Side-chain substitutions in a minibinder against peptidase P60

The target was peptidase P60 from Alphaproteobacteria, possibly a single domain of it: MMSMQMEVVTEAKSWLGTPYRHQASLKHVGCDCLGLLRGVWREVKGDEPELAPPYAPRWSDATKNDLLLEMAERNFCRKSQGAEIEVGDILLFKYRQNLPTRHVAIAISSDEFIHAYAGRGVVVNSFSAWWQRHMAGHFSWHYAAKS

The starting design was a 77-residue minibinder: NDEEEFVEFAFAMFKEEVEENWDRFAEFADDPEVRRLMEEFAEFMKKENVTLKEVLRMFDELVELLDRVDELEEARQ

Modelled complex:
């Protein structure tokens, strides 16, 4: 029986090469960074717990309330800063400390992650020092089975 | 190198954020601050090579433009 962490990684890798498309979540057709996570979530946990991803109608609302980080805190287990990166973990990033969290990725090993970004689609990157400096959150999946 | 990889990501995402909101900004282009920032972004996005400091500064400016547009939209209500 495959662990949930391995189910997450296997599913995430199956999205490789999906083109970037804002607010989309369609494997091999288009997704953004959250769309990749939503796609993996649907496969591993069934229906999404939230009907829509956290998307503020105004940027100033998003700046005051870090909606992506709050969504992650509601749906995943937060790990301590400096905790070991394990396969399947959810990684959140900021462009600057005073901005809201705007990017999410899925760890596929201790030093690589999969994510989607404009111009590249779904790709693998190494978890270099620059990504580490911009990490805003580190989470693991719950074992609460959906199906 | 690692910095160049991250800069490529950050610049690509900056351009995406601006492009996704461009029509929303353009609605308020009569506002001098909105127009100034739109012109600055248009010139910045034409560059082939940028530094990390430049991209991060431009994200700060993007937040300011989005806040300004939010204010102008609220004022119309």
């Amino acid at each position: 029986m495959m662990s949930m962490q391995m189910e997450v990684v296997t599913e995430a890798k199956s999205w490789l090469g999906t083109p970037y498309r804002h607010q989309a979540s369609l494997k091999h057709v288009g997704c953004d960074c959250l769309g990749l996570l939503r796609g993996v979530w649907r496969e591993v946990k069934g229906d999404e717990p939230e009907l829509a991803p956290p998307y503020a109608p105004r940027w100033s609302d998003a700046t005051k309330n870090d909606l992506l980080l709050e969504m992650a805190e509601r749906n995943f287990c937060r790990k301590s800063q400096g905790a070991e990166i394990e396969v399947g973990d959810i990684l959140l990033f900021k462009y600057r400390q005073n901005l809201p969290t705007r990017h999410v990725a899925i760890a596929i090993s201790s030093d690589e992650f999969i994510h989607a970004y404009a111009g590249r689609g779904v790709v693998v990157n190494s978890f270099s020092a620059w990504w580490q400096r911009h990490m805003a959150g580190h989470f693991s999946w719950h074992y609460a089975a959906k199906s | 190198n690692d910095e160049e990889e991250f800069v490529e990501f950050a610049f690509a995402m900056f351009k995406e954020e601006v492009e996704e909101n461009w029509d929303r900004f353009a609605e308020f282009a009569d506002d001098p601050e909105v127009r100034r920032l739109m012109e600055e972004f248009a010139e910045f996005m034409k560059k082939e090579n940028v530094t990390l400091k430049e991209v991060l500064r431009m994200f700060d400016e993007l937040v300011e433009l989005l806040d300004r547009v939010d204010e102008l939209e609220e004022a119309r209500q």

The binder met the target with helices 1 and 3. Helix 1 ran from the target's W130, W131 and H134, across a strand surface bearing H103, H115 and Y117, to loop residues Y20 and H22. Helix 3 passed the target's Y95 and R96 and reached R58, W59 and S60. All structures and binding effects described here were computed, not measured, and may be mistaken. Each step modified the best design so far, called the parent sequence, and was compared with it.

The first step was M13→Q in helix 1, where methionine lay against the target's Y95, Y117 and A118. The substitution was predicted to be tolerated, and the parent was kept. Glutamine touched only Y95 but formed a hydrogen bond to it, which may have offset the lost nonpolar contact.

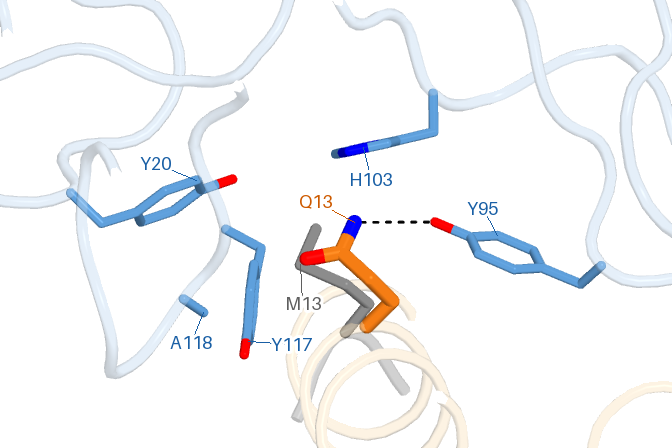
M13→Q beside target Y95, Y117 and A118, with the old side chain gray, the new one orange and target residues blue. Here and below, any dashes link polar atoms that lie close in one sampled model; the description keeps to bonds found in a majority of the models.

The second step combined E16→I, F59→L and D60→N. The binder's E16 had rested on target Y20 and A118, its F59 on Y95, and its D60 had formed a salt bridge with R96. Predicted affinity decreased sharply. No reliable binding arrangement emerged, so the loss could not be traced to any one substitution.

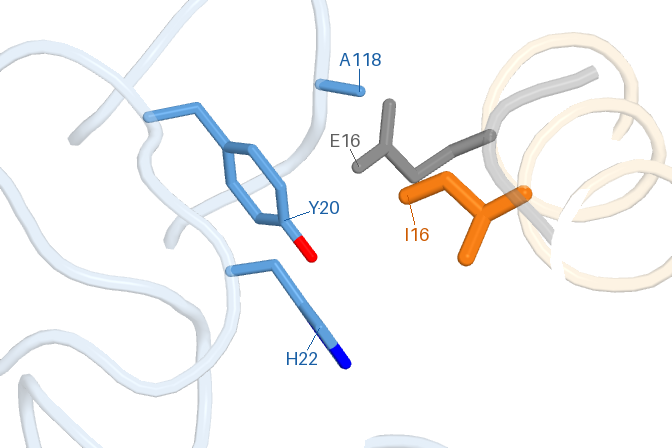
E16→I with target Y20, H22 and A118.

The third step, M13→L, again replaced the methionine touching target Y95, Y117 and A118. It ranked worse. Leucine only grazed Y95 and R102, and the binder's F9 lost contact with target H115. A branched side chain probably fitted this space less well than flexible, unbranched methionine or glutamine.

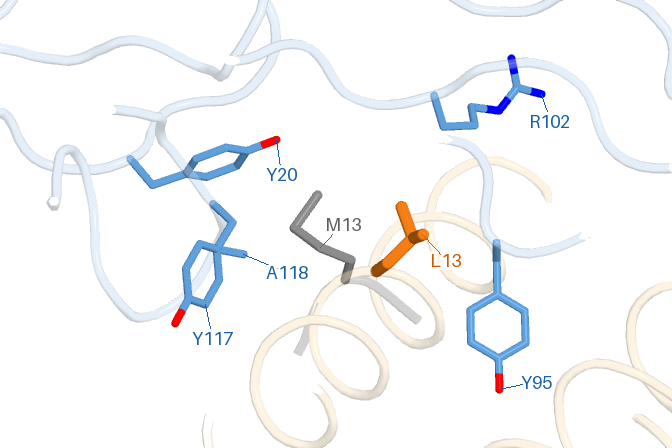
M13→L with target Y95, R102, Y117 and A118.

The fourth step made L66→D and D70→E in helix 3. L66 had leaned on target W59, while D70 paired with R58 and hydrogen-bonded to the backbone of target W59 and S60. Predicted affinity increased, and this became the parent sequence. D66 took over the backbone hydrogen bonds, E70 bonded to target S60 despite nearing the like-charged D61, and the binder's L62 came against W59. A short carboxylate accepts hydrogen bonds well from backbone amides, and position 66 may have presented it better, although neither substitution was tested alone.

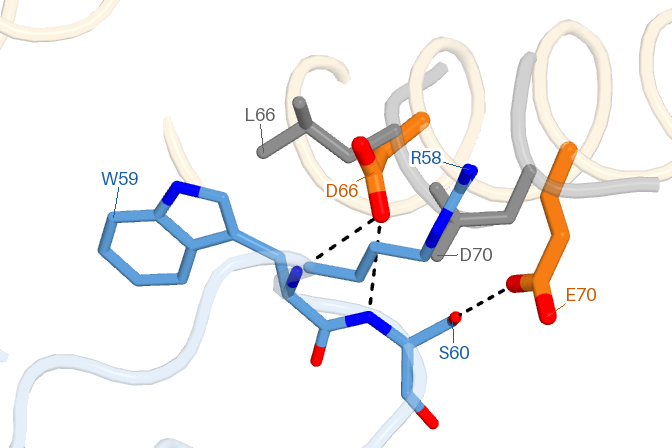
L66→D and D70→E with target R58, W59 and S60.

The fifth step, F6→K, replaced a helix 1 ring that sat against the target's W130, W131 and H134. It was predicted to be severely damaging, and the complex could not be modelled with confidence. Lysine has no broad, flat face to offer these rings, and burying its charge would probably be costly.

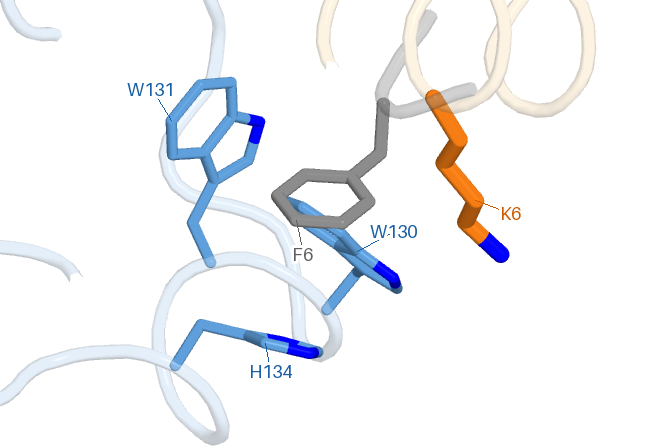
F6→K with target W130, W131 and H134.

The sixth step joined E20→Y with D66→L. The binder's E20 had hydrogen-bonded to target H22, and D66 to the backbone of target W59 and S60. The pair ranked worse. Tyrosine still touched H22 and leucine W59, but neither kept the hydrogen bonds, and the binder's L62 left W59. This was consistent with a useful role for D66, though the tyrosine may also have contributed to the loss.

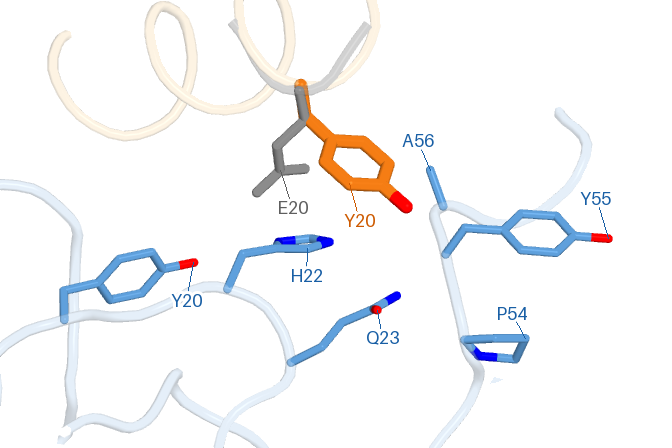
E20→Y with target Y20, H22 and Q23.

The seventh step, N21→M, altered a helix 1 residue with no persistent target contact. The ranking was essentially unchanged, and the parent stood. Methionine reached target W59, but the binder's E70 lost contact with R58, so the effects may have cancelled.

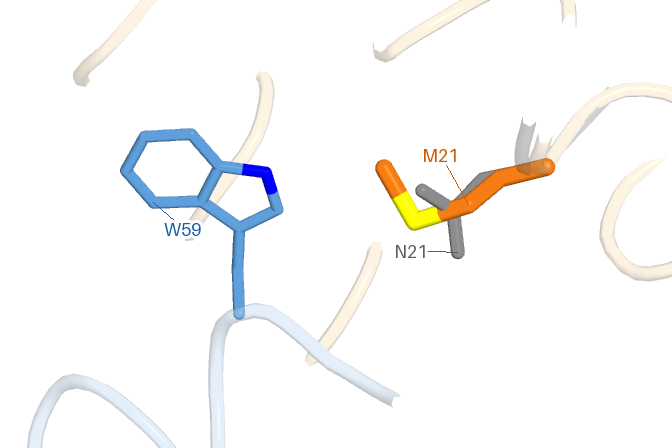
N21→M with target W59.

The eighth step was V63→A, at a helix 3 position touching target W59. It was predicted to be advantageous and was carried forward. Alanine still met W59, while the binder's E70 moved away from the like-charged target D61 and its E73 lost a salt bridge to R58. These contacts did not clearly explain the gain. Alanine favors helices more than valine does, and may also have left the tryptophan more room.

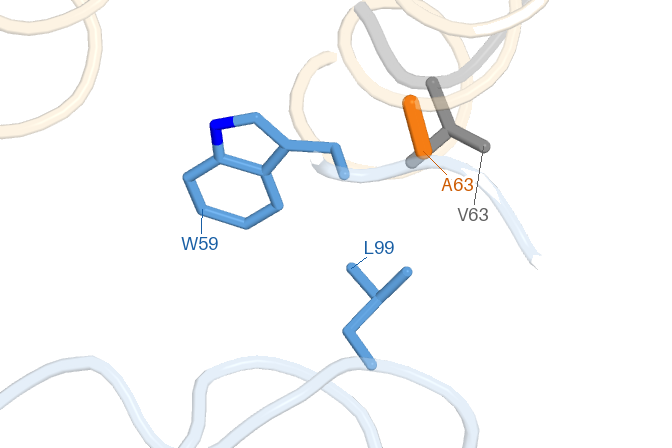
V63→A with target W59 and L99.

The ninth step introduced E3→L, E8→N and D60→L. The binder's E3 had touched target W130, while its E8 and D60 formed salt bridges with R120 and R96. The variant ranked far worse and had no dependable placement on the target. Removing acidic partners from both arginines was a plausible cause, but the individual effects were not separated.

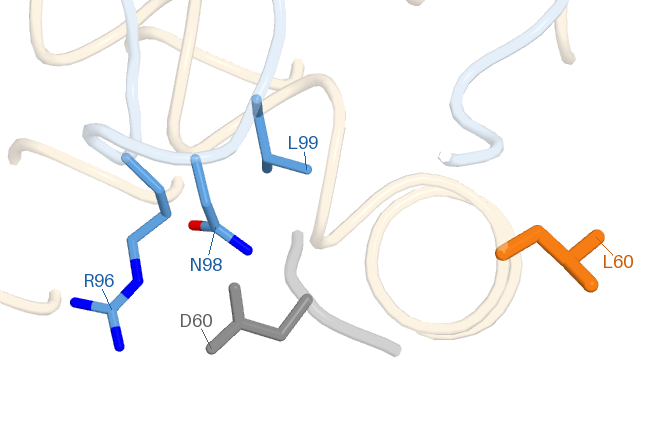
D60→L, overlaid on the parent's pose, with target R96, N98 and L99.

The tenth step made A10→L, E20→L and D67→S. The binder's A10 had just brushed target Y95, E20 had hydrogen-bonded to H22, and D67 had touched S60. Predicted affinity increased, giving a new parent sequence. L10 settled against Y95, and the binder's E17 gained a hydrogen bond to that tyrosine. L20 lay against H22, while S67 made no lasting contact. Fuller enclosure of Y95 was a likely benefit, though the gain belonged to the three substitutions together.

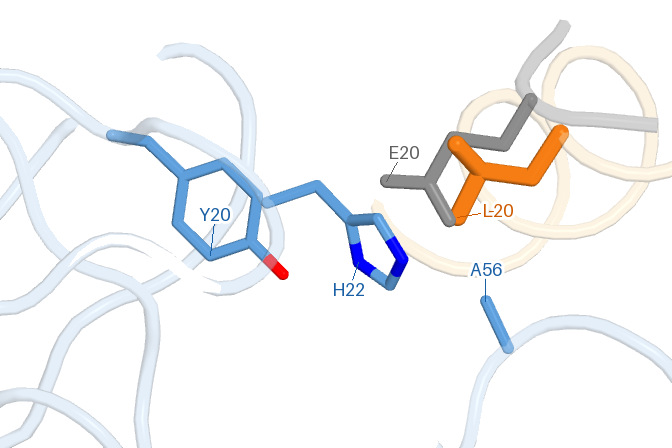
E20→L with target Y20, H22 and A56.

The eleventh step, M13→W, put a large ring in place of the methionine lying on target Y95, Y117 and A118. Predicted affinity decreased greatly. Tryptophan contacted K94, Y95 and R102 instead. New hydrogen bonds appeared elsewhere, but the binder's F9 lost contact with Y95, E17 lost its hydrogen bond to it, and E16 left A118. The rigid ring appeared to disrupt the fit of its neighbors.

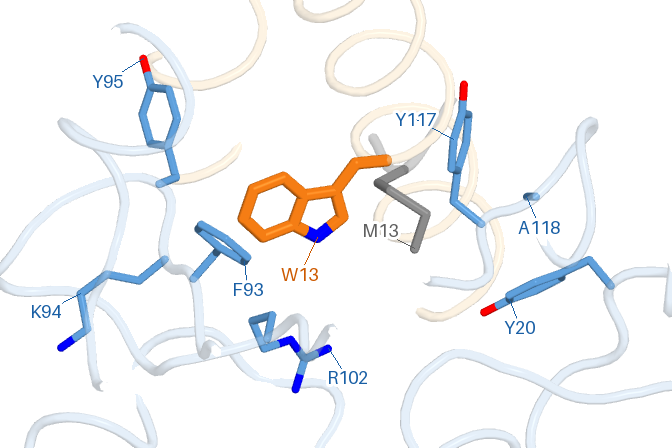
M13→W with target K94, Y95, R102, Y117 and A118.

The twelfth step combined E8→V, M13→I and N21→L. E8 had paired with target R120, M13 had spanned Y95, Y117 and A118, and N21 had lightly touched P57 and W59. The set was predicted to be strongly damaging. V8 merely skimmed Y117 and L21 W59, while I13 retained only Y95 and the binder's E17 lost that tyrosine. The missing salt bridge and the branching at position 13 were both possible causes.

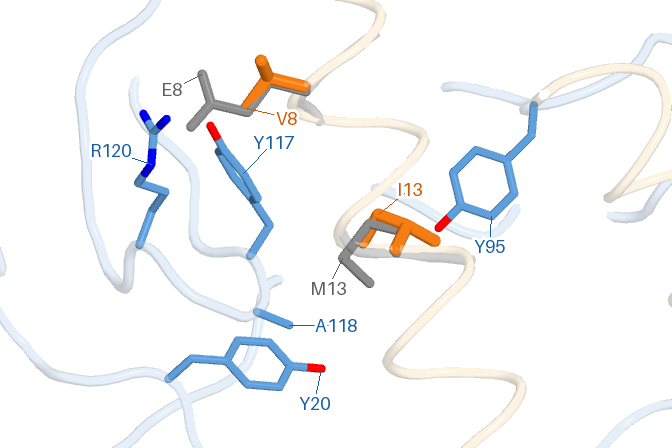
M13→I and E8→V with target Y95, Y117, A118 and R120.

The thirteenth step paired E16→W with L20→A. E16 had contacted target Y20 and A118, and L20 target H22. The result ranked about level with the parent, which was retained. Tryptophan kept the glutamate's partners and also covered H22, which alanine did not reach. One side chain may thus have compensated for the other.

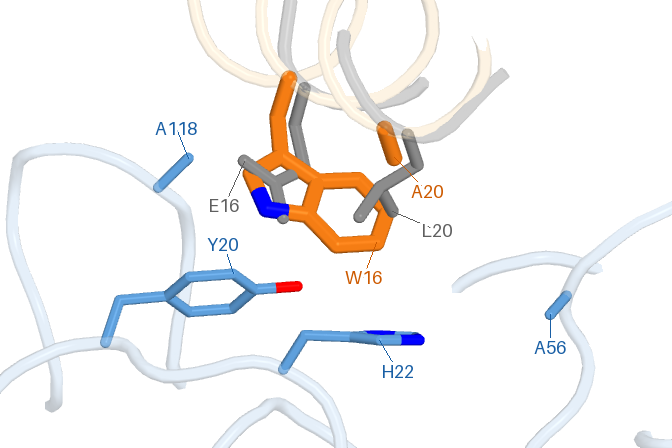
E16→W and L20→A with target Y20, H22 and A118.

The fourteenth step, F9→I, replaced a helix 1 ring nestled among the target's Y95, H103, H115, Y117 and W131. Predicted affinity decreased. Isoleucine kept H115, Y117 and W131 but fell short of Y95 and H103, and the binder's M13 shifted from A118 toward H103. Hydrophobicity alone seemed insufficient in a pocket that suited the reach and shape of phenylalanine.

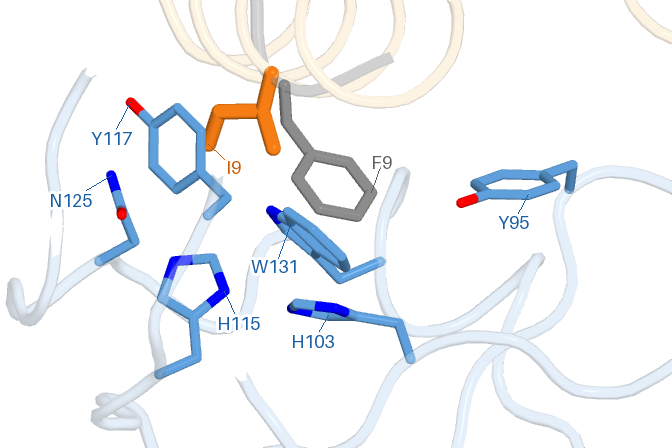
F9→I with target Y95, H103, H115, Y117 and W131.

The fifteenth step made L56→E and F59→I in helix 3. The binder's L56 had lain along target R96, and its F59 against target W59, Y95 and L99. The pair was predicted to be tolerated but was not adopted. E56 added a salt bridge to R96, and I59 kept W59 and Y95 while exchanging L99 for R96. The new charge pair may have balanced the loss of the ring.

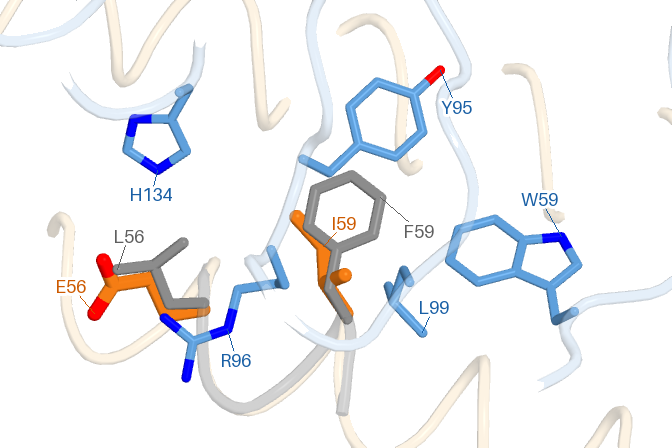
L56→E and F59→I with target W59, Y95, R96 and L99.

The sixteenth step was D2→V, at the start of helix 1, where aspartate touched target S128. Predicted affinity was little changed, and the parent was kept. Valine touched the same serine, suggesting that this peripheral contact did not depend on charge.

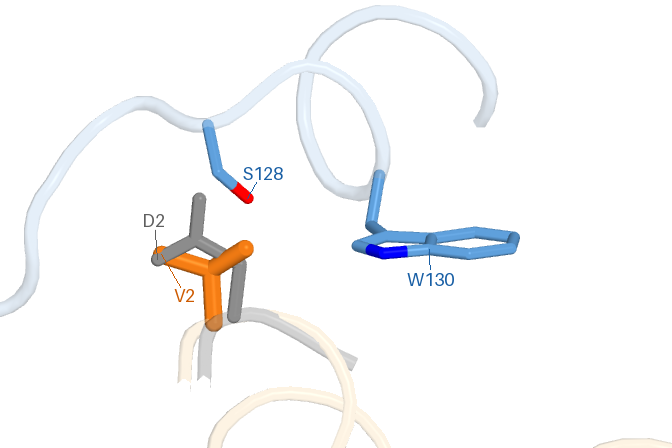
D2→V with target S128 and W130.

The best design came from the tenth step and carried A10→L, E20→L, V63→A, L66→D, D67→S and D70→E. It ranked far better than the start, and its interface was predicted with confidence.

Its sequence was: NDEEEFVEFLFAMFKEEVELNWDRFAEFADDPEVRRLMEEFAEFMKKENVTLKEVLRMFDELAELDSRVEELEEARQ

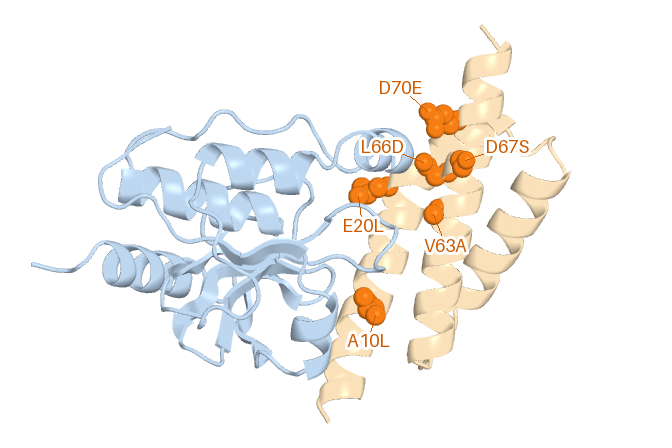
The final complex, with the target pale blue, the binder pale orange and side chains that differ from the start as orange spheres.

The predictions favored a binder that met this target's aromatic surface with phenylalanines, at position 6 against W130, W131 and H134, and at position 9 in the pocket running from Y95 to W131. Beside target Y95 they favored an unbranched methionine or glutamine at position 13, and a leucine at 10 as part of a group of substitutions. Near target W59 and S60 they favored a small alanine at 63 and the pairing of aspartate at 66, hydrogen-bonded to the backbone, with glutamate at 70.

Every variant that removed the acid at binder position 8 or 60, facing target R120 and R96, ranked far worse, so keeping both was the safer choice, although each was changed only alongside other residues. Positions 2 and 21 allowed some variation, as did the pairs 16 and 20, and 56 and 59. The predictions argued against lysine at 6, a smaller aliphatic side chain at 9, and branched or bulky side chains at 13.